Fitting a nanobody to a putative tail fiber assembly protein

This site on a putative tail fiber assembly protein poses a problem of mixed chemistry. The target's hydrophobic F31, M82, L83 and W84 share a surface with its polar D14, Q73 and R74, so a binder must cover oily side chains without burying polar groups unpaired. The structures and outcomes described here are model predictions, plausible but unverified by experiment.

Target sequence: MKKYQDIKNFRLIDAPVNRGKTQSEINIGAFFLESEDGQDWYECQSLFSDDTAKIMYDHEGVIWGVVNKPVPQRGNTYAVSMLWPVNMSVAEIAAADCPDDCRGDGMWLYQDGKVAQRVHSPEELRKKAEAEKVRRLAEG

Starting nanobody: EVQLVESGGGLVQAGGSLRLFCAASGFTVSDYNMAWLRQAPGKRREWVALIFIGGKTQYADSVKDRFTISRDNAKNTVSLQMNSLKPEDTAIYFCARKDDDSFALWGQGTQVTVSS

Co-folded model of the target and the binder:
């Protein structure tokens, strides 16, 4: 059984962690990230489960990216590759523990395996409802 | 055949605006994470903006609040609106498809030159 990952503080680097670039990586101009504990972003993606929600959060715990639905283009997995964690951390939690309306909109916090929303003003709630209406129409 | 073609580059004065376009063929842009990259002479390539499957966007700090990436699924294009341009934005701009392990497909690029 895989351990749930919480990999902290990726940053851009010039070359892959603990290896040189392949010729293919040079030819396509690949970008690389290294976590605080020295993990390569592309290699560590295999440590994440396919069926967990993925949370990208900053140093204050504010969530800026979420994968909380299966991605059809990625075999209906909760593909962690839908995140690009420059100066951010990536964690996974059980899909059931991620609220359905959690989004990377700055209104949600992650701490120690838990997701909580920030206090919403009436204006923030109104903007949220209008954005959802626009998104649904664009999807139609 | 899979192809990306950038257009819309040119010469613009500092403080001005420019809109870049990327036409994709051989695949549907809404099925992939799409990006704009740039490279100035003598500098390393940098990512500029991403638009993910599902439409969420992300920007490099150097362009945040000045540039906007968008997608037109009906035309199968990706665009970059660039406002408040600075000489430091001078570069060749590339449209790219971000695969899970790289920015694997990109076009020939379009030159943007920002003069004072």
């Amino acid at each position: 059984m895989k351990k749930y990952q919480d990999i902290k503080n990726f940053r851009l680097i010039d070359a892959p962690v603990n290896r040189g670039k392949t010729q293919s990586e040079i030819n396509i101009g690949a970008f690389f990230l290294e976590s605080e504990d020295g993990q390569d972003w592309y290699e560590c993606q295999s440590l994440f489960s396919d069926d967990t929600a993925k949370i990208m959060y900053d140093h204050e715990g504010v969530i800026w990216g979420v994968v909380n639905k299966p991605v059809p283009q990625r075999g209906n997995t909760y593909a962690v590759s839908m995140l690009w964690p420059v100066n951010m951390s990536v964690a996974e939690i059980a899909a059931a523990d991620c609220p359905d309306d959690c989004r990377g909109d700055g209104m949600w916090l992650y701490q120690d395996g838990k997701v909580a929303q920030r206090v919403h003003s009436p204006e923030e709630l109104r903007k949220k409802a209008e954005a959802e209406k626009v998104r649904r129409l664009a999807e139609g | 055949e899979v192809q990306l073609v950038e257009s819309g580059g040119g010469l613009v004065q500092a403080g001005g605006s420019l809109r870049l376009f990327c036409a994709a063929s051989g695949f549907t842009v809404s099925d992939y994470n799409m990006a704009w990259l740039r490279q100035a002479p003598g500098k390393r390539r940098e990512w500029v903006a991403l638009i993910f499957i599902g439409g969420k966007t992300q920007y490099a700090d150097s362009v945040k609040d000045r540039f906007t990436i968008s997608r037109d699924n009906a035309k199968n294009t990706v665009s970059l609106q660039m406002n408040s341009l600075k000489p430091e934005d001078t570069a060749i701009y590339f449209c790219a498809r971000k695969d899970d392990d790289s920015f694997a497909l990109w076009g020939q690029g379009t030159q943007v030159t920002v003069s004072s």

Numbering runs sequentially along each chain and follows no antibody scheme. At the start, the binder's framework residues L37 and W47 lie against target F31, while its three binding loops, CDR1 to CDR3, meet the regions around target Q73, M82 and W84. Each design is compared with the parent sequence, the best found up to that point.

The first design combines S30Y and D100L, and predicted affinity is sharply down. In CDR1, S30 only grazes target Q73, but D100 in CDR3 forms a salt bridge with target R74 and a hydrogen bond to target S81. Leucine can make neither, a plausible cause, although the tyrosine may contribute. The model finds no reliable placement for this variant.

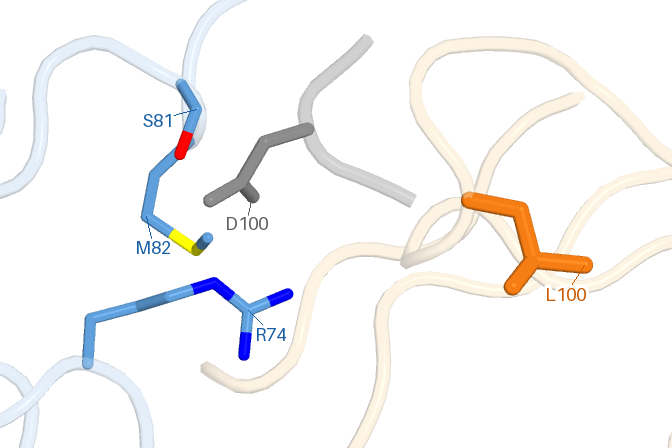
D100L near target R74, S81 and M82, with the variant laid onto the parent's pose, the old side chain gray, the new one orange and target residues blue. Here and below, any dashes link polar atoms that lie close in one sampled model; the text counts only contacts that most of the models share.

K56S and S102N on the binder put predicted binding far below that of the parent sequence. K56 in CDR2 only brushes target V66, and S102 in CDR3 scarcely reaches target I28 and Y42. No dependable complex emerges, and such light contacts do not explain the loss.

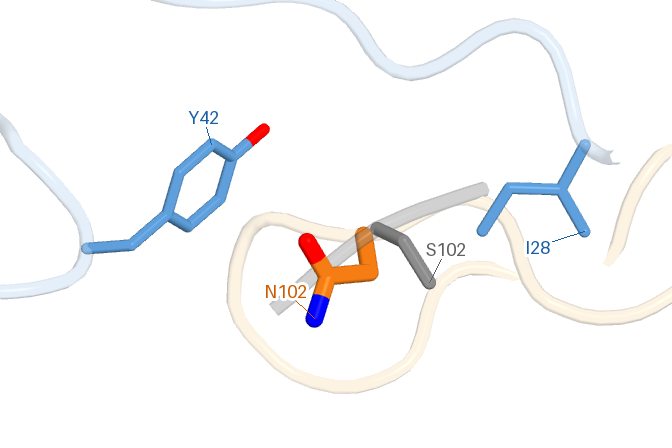
S102N beside target I28 and Y42, overlaid on the parent's pose.

After D31I and Q58F, the computed affinity is much lower. Binder D31 hydrogen-bonds to target Q73, and Q58 in CDR2 to the backbone of target W84. The variant's position is uncertain, but neither hydrophobic side chain could keep those bonds, so either change may be costly.

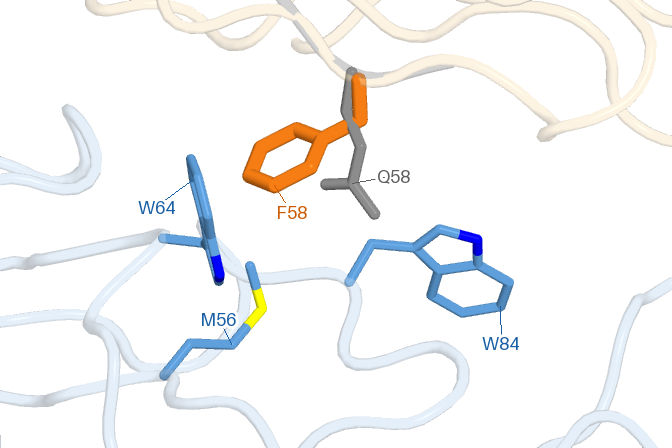
Q58F among target M56, W64 and W84, overlaid on the parent's pose.

If I53L and K56P are made in CDR2, binding is expected to be poorer. Isoleucine rests against target Q73 and M82, whereas leucine keeps only M82, and proline makes no lasting contact. Altered branching or a more constrained backbone could be responsible.

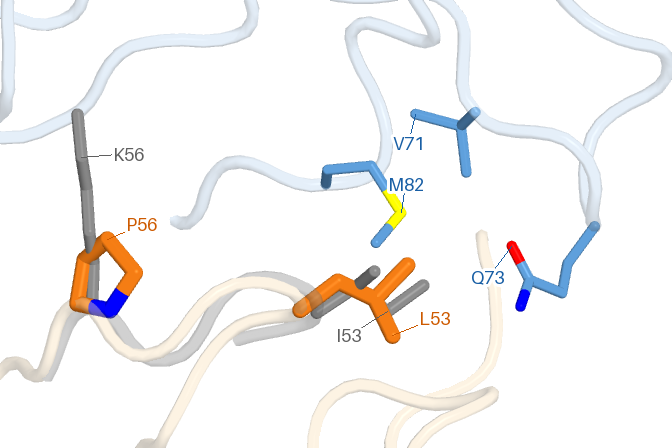
I53L and K56P with target V71, Q73 and M82, the old binder laid onto the new pose.

With D31S and L50Y, predicted affinity is steeply down. In the parent sequence, D31 bonds to target Q73 and L50 in CDR2 leans on target W84. Serine may be too short or tyrosine too bulky, but there is no trustworthy structure to decide between them.

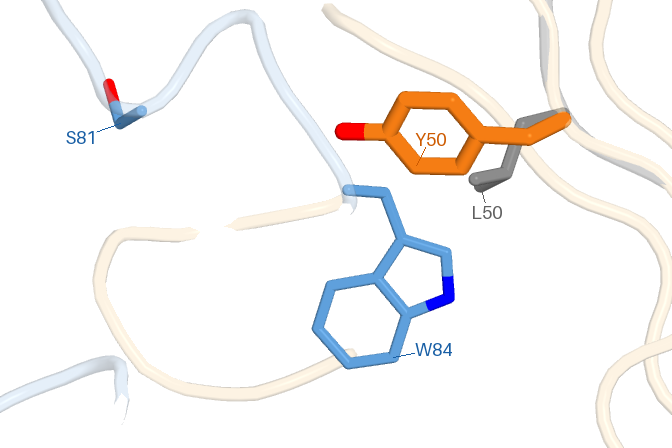
L50Y near target S81 and W84, overlaid on the parent's pose.

S30V and F52W on the binder raise predicted binding above that of the parent sequence. Valine, like serine, hardly touches target Q73. In CDR2, tryptophan keeps phenylalanine's contacts with target M82 and L83 and extends to G65. Binder N33, R45 and K56 gain hydrogen bonds to the target backbone at M82, G29 and W64, respectively, while D100 loses its packing against target R74 but keeps the salt bridge. The broader ring is the likelier cause, though it is not tested alone. Both changes are carried forward.

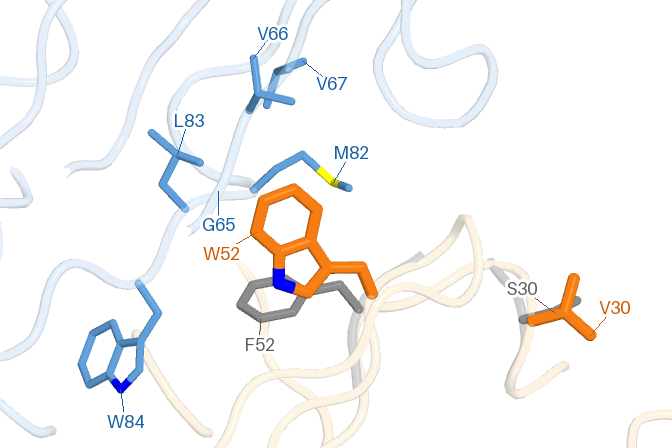
F52W and S30V, with target G65, V66, V67, M82, L83 and W84.

After L50V, the modelled affinity is much lower. Leucine lies against target W84, and with valine the binder cannot be placed reliably. Valine is also hydrophobic but one carbon shorter, which suggests that reach and shape matter here.

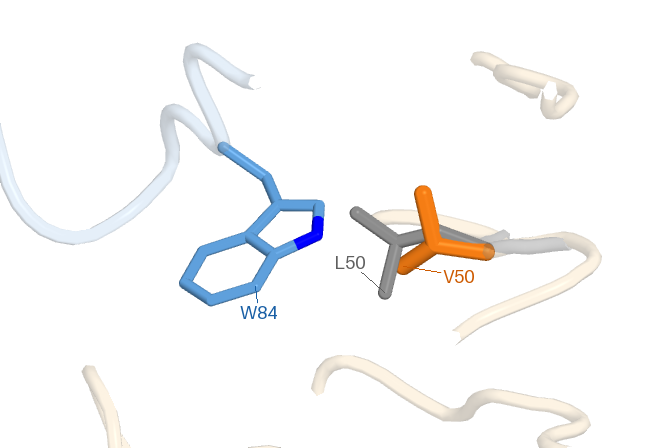
L50V beside target W84, overlaid on the parent's pose.

If K56R is made, binding is expected to be far poorer. The parent's lysine now hydrogen-bonds to the backbone of target W64. Arginine keeps the charge yet yields no convincing complex, perhaps because its broad guanidinium group does not fit the same space.

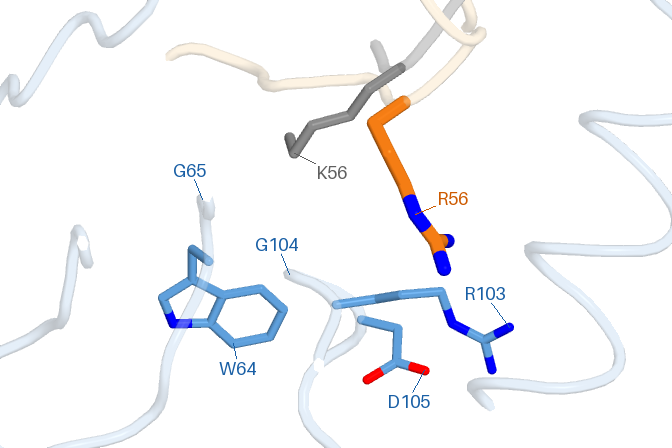
K56R near target W64, G65, R103, G104 and D105.

With S102G, predicted affinity is up. Serine at this stage contacts target A30 and bonds to the backbone of target F31, whereas glycine merely skims target Y42. Lost contacts do not explain a gain, though glycine may let CDR3 adopt a less strained shape. The change joins the parent sequence.

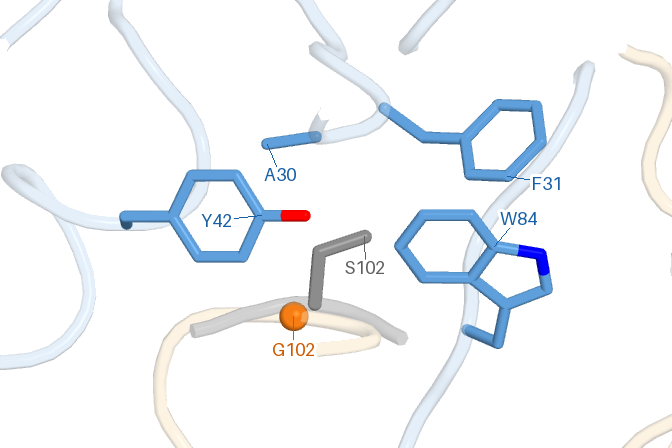
S102G with target A30, F31, Y42 and W84.

D100E and D101E on the binder leave predicted binding far below that of the parent sequence. D100 pairs with target R74 and S81, while D101 only brushes target Y42. Both charges survive, but the model settles on no clear arrangement. An extra methylene may misalign the bonds at position 100, although the two changes are not separated.

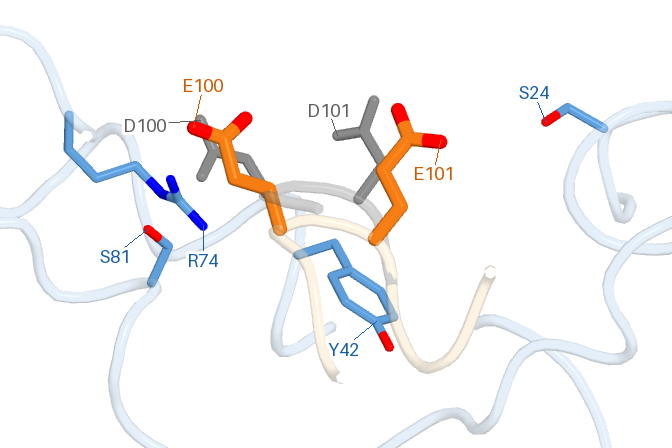
D100E and D101E with target S24, Y42, R74 and S81.

After K56H and G102Y, the computed affinity is higher. Lysine in this parent bonds to the target backbone at W64 and G104; histidine keeps the first bond and rests against G104. Where glycine offered almost nothing, tyrosine lies against target E25, I28, A30 and Y42 and hydrogen-bonds to E25, so a ring with a polar tip seems to suit this mixed patch. Binder W52, D101 and A104 gain packing against target V66, Y42 and I28, respectively, while binder K98 and D100 lose theirs against target W84 and S81. Both changes are kept, and the credit belongs to the pair.

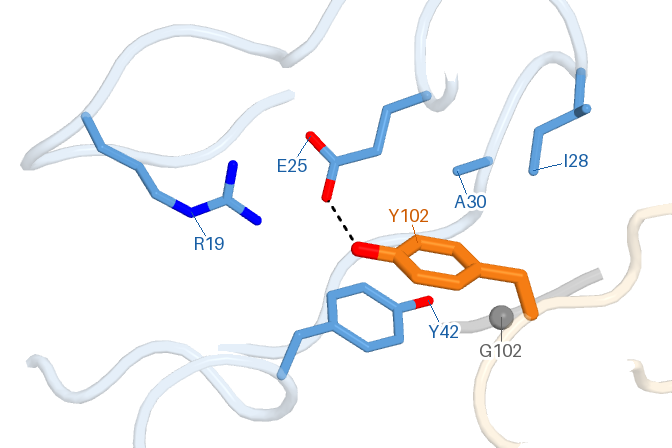
G102Y among target R19, E25, I28, A30 and Y42.

If D100Y and Y102M are made, binding is expected to be much poorer. Tyrosine at 100 touches target Q73 and R74 but gives up the salt bridge and the bond to target S81. Methionine at 102 retains only target I28, and binder D31 and I53 lose their hold on target Q73. The new packing apparently cannot repay these losses.

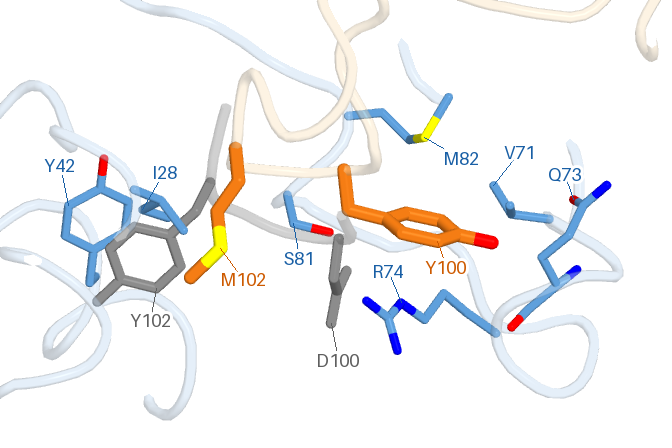
Y102M and D100Y with target I28, Y42, Q73, R74 and S81.

With W52T, predicted affinity is down. Tryptophan by now spans target G65, V66, V67, M82 and L83, while threonine scarcely reaches M82, and binder L50 also slips off target W84. This single change supports the value of a broad side chain at 52.

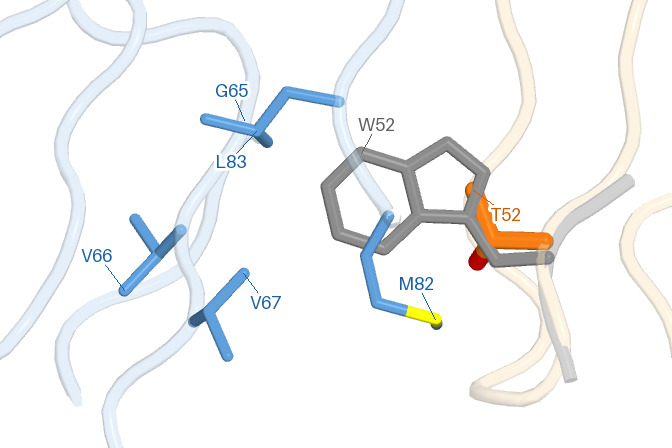
W52T with target G65, V66, V67, M82 and L83.

L50A on the binder takes predicted binding far below that of the parent sequence. Alanine no longer reaches target W84. Binder H56 gains contact with target R103 but loses its bond to target W64, and binder D31 and W52 lose packing against target Q73 and V66. Together with the valine result, this suggests that leucine helps seat the wider interface.

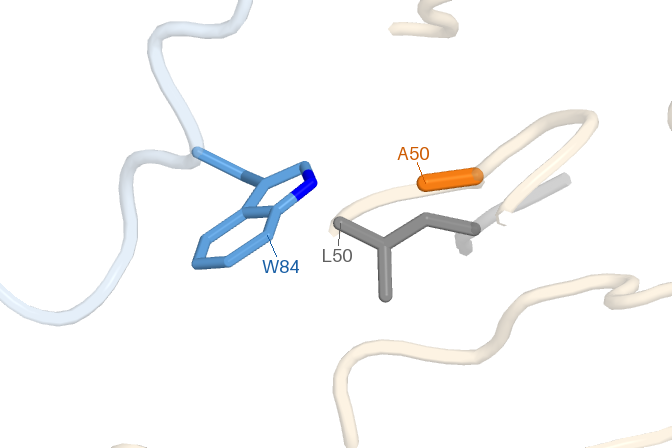
L50A beside target W84.

After G54S in CDR2, the modelled affinity is much lower. Glycine only grazes target E139, and serine finds no steady partner. Binder D100 regains packing against target R74, but binder D31 lets go of target Q73 and N33 stops packing against target M82. The effect looks indirect: glycine may permit a turn that serine resists.

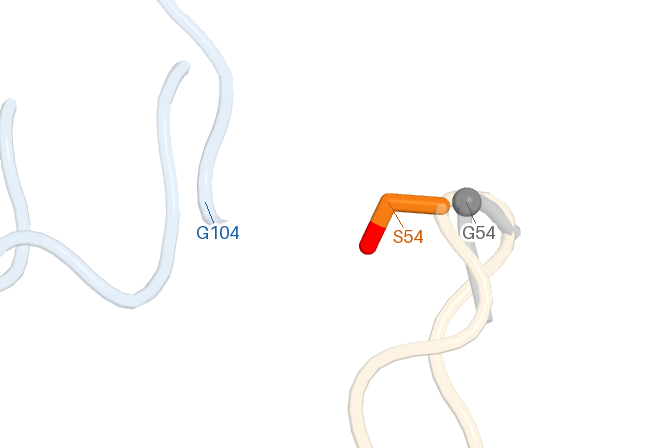
G54S near target G104, the old binder laid onto the new pose.

If Q58Y and F103M are made, binding is expected to be far poorer. Q58 touches target M56 and bonds to the backbone of target W84, while F103 in CDR3 lies against target F31 and W84. No reliable complex results. Losing the amide, the phenylalanine ring or both could account for this.

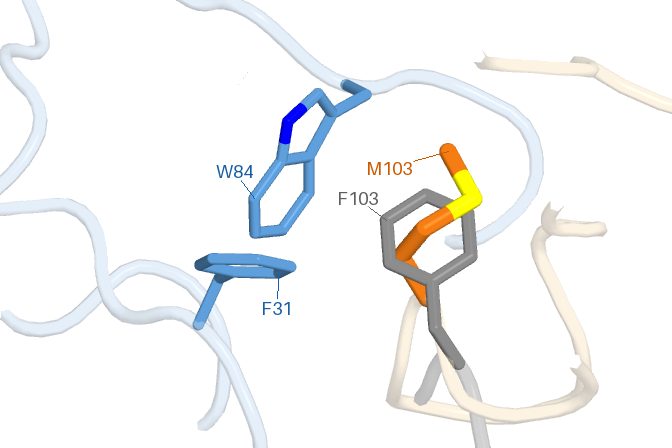
F103M with target F31 and W84.

The best design overall carries S30V, F52W, K56H and S102Y, the last reached by way of glycine. It is predicted to bind far better than the starting nanobody, and its interface is modelled with confidence.

Final nanobody: EVQLVESGGGLVQAGGSLRLFCAASGFTVVDYNMAWLRQAPGKRREWVALIWIGGHTQYADSVKDRFTISRDNAKNTVSLQMNSLKPEDTAIYFCARKDDDYFALWGQGTQVTVSS

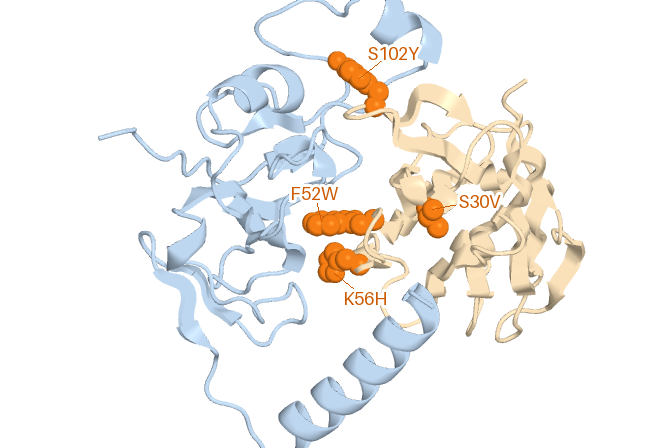
The whole final complex, with the target pale blue, the binder pale orange and side chains that differ from the start as orange spheres.

The predictions favor a binder that covers the target's hydrophobic residues with closely fitted side chains: tryptophan at 52 across target G65 to V67, M82 and L83, leucine at 50 against target W84, and W47 and F103 against target F31 and W84. They also favor tyrosine at 102 reaching target E25, together with histidine at 56 bonding to the target backbone. Around these, the preferred polar groups are binder D100 for target R74 and S81, D31 for target Q73, and Q58 for the backbone of target W84, although the evidence for these three comes from paired changes.

The clearest things to avoid, according to the predictions, are smaller side chains at binder positions 50 and 52, arginine at 56 and serine in place of G54. On this surface, keeping a residue's charge or hydrophobicity appears insufficient unless its length and shape also fit.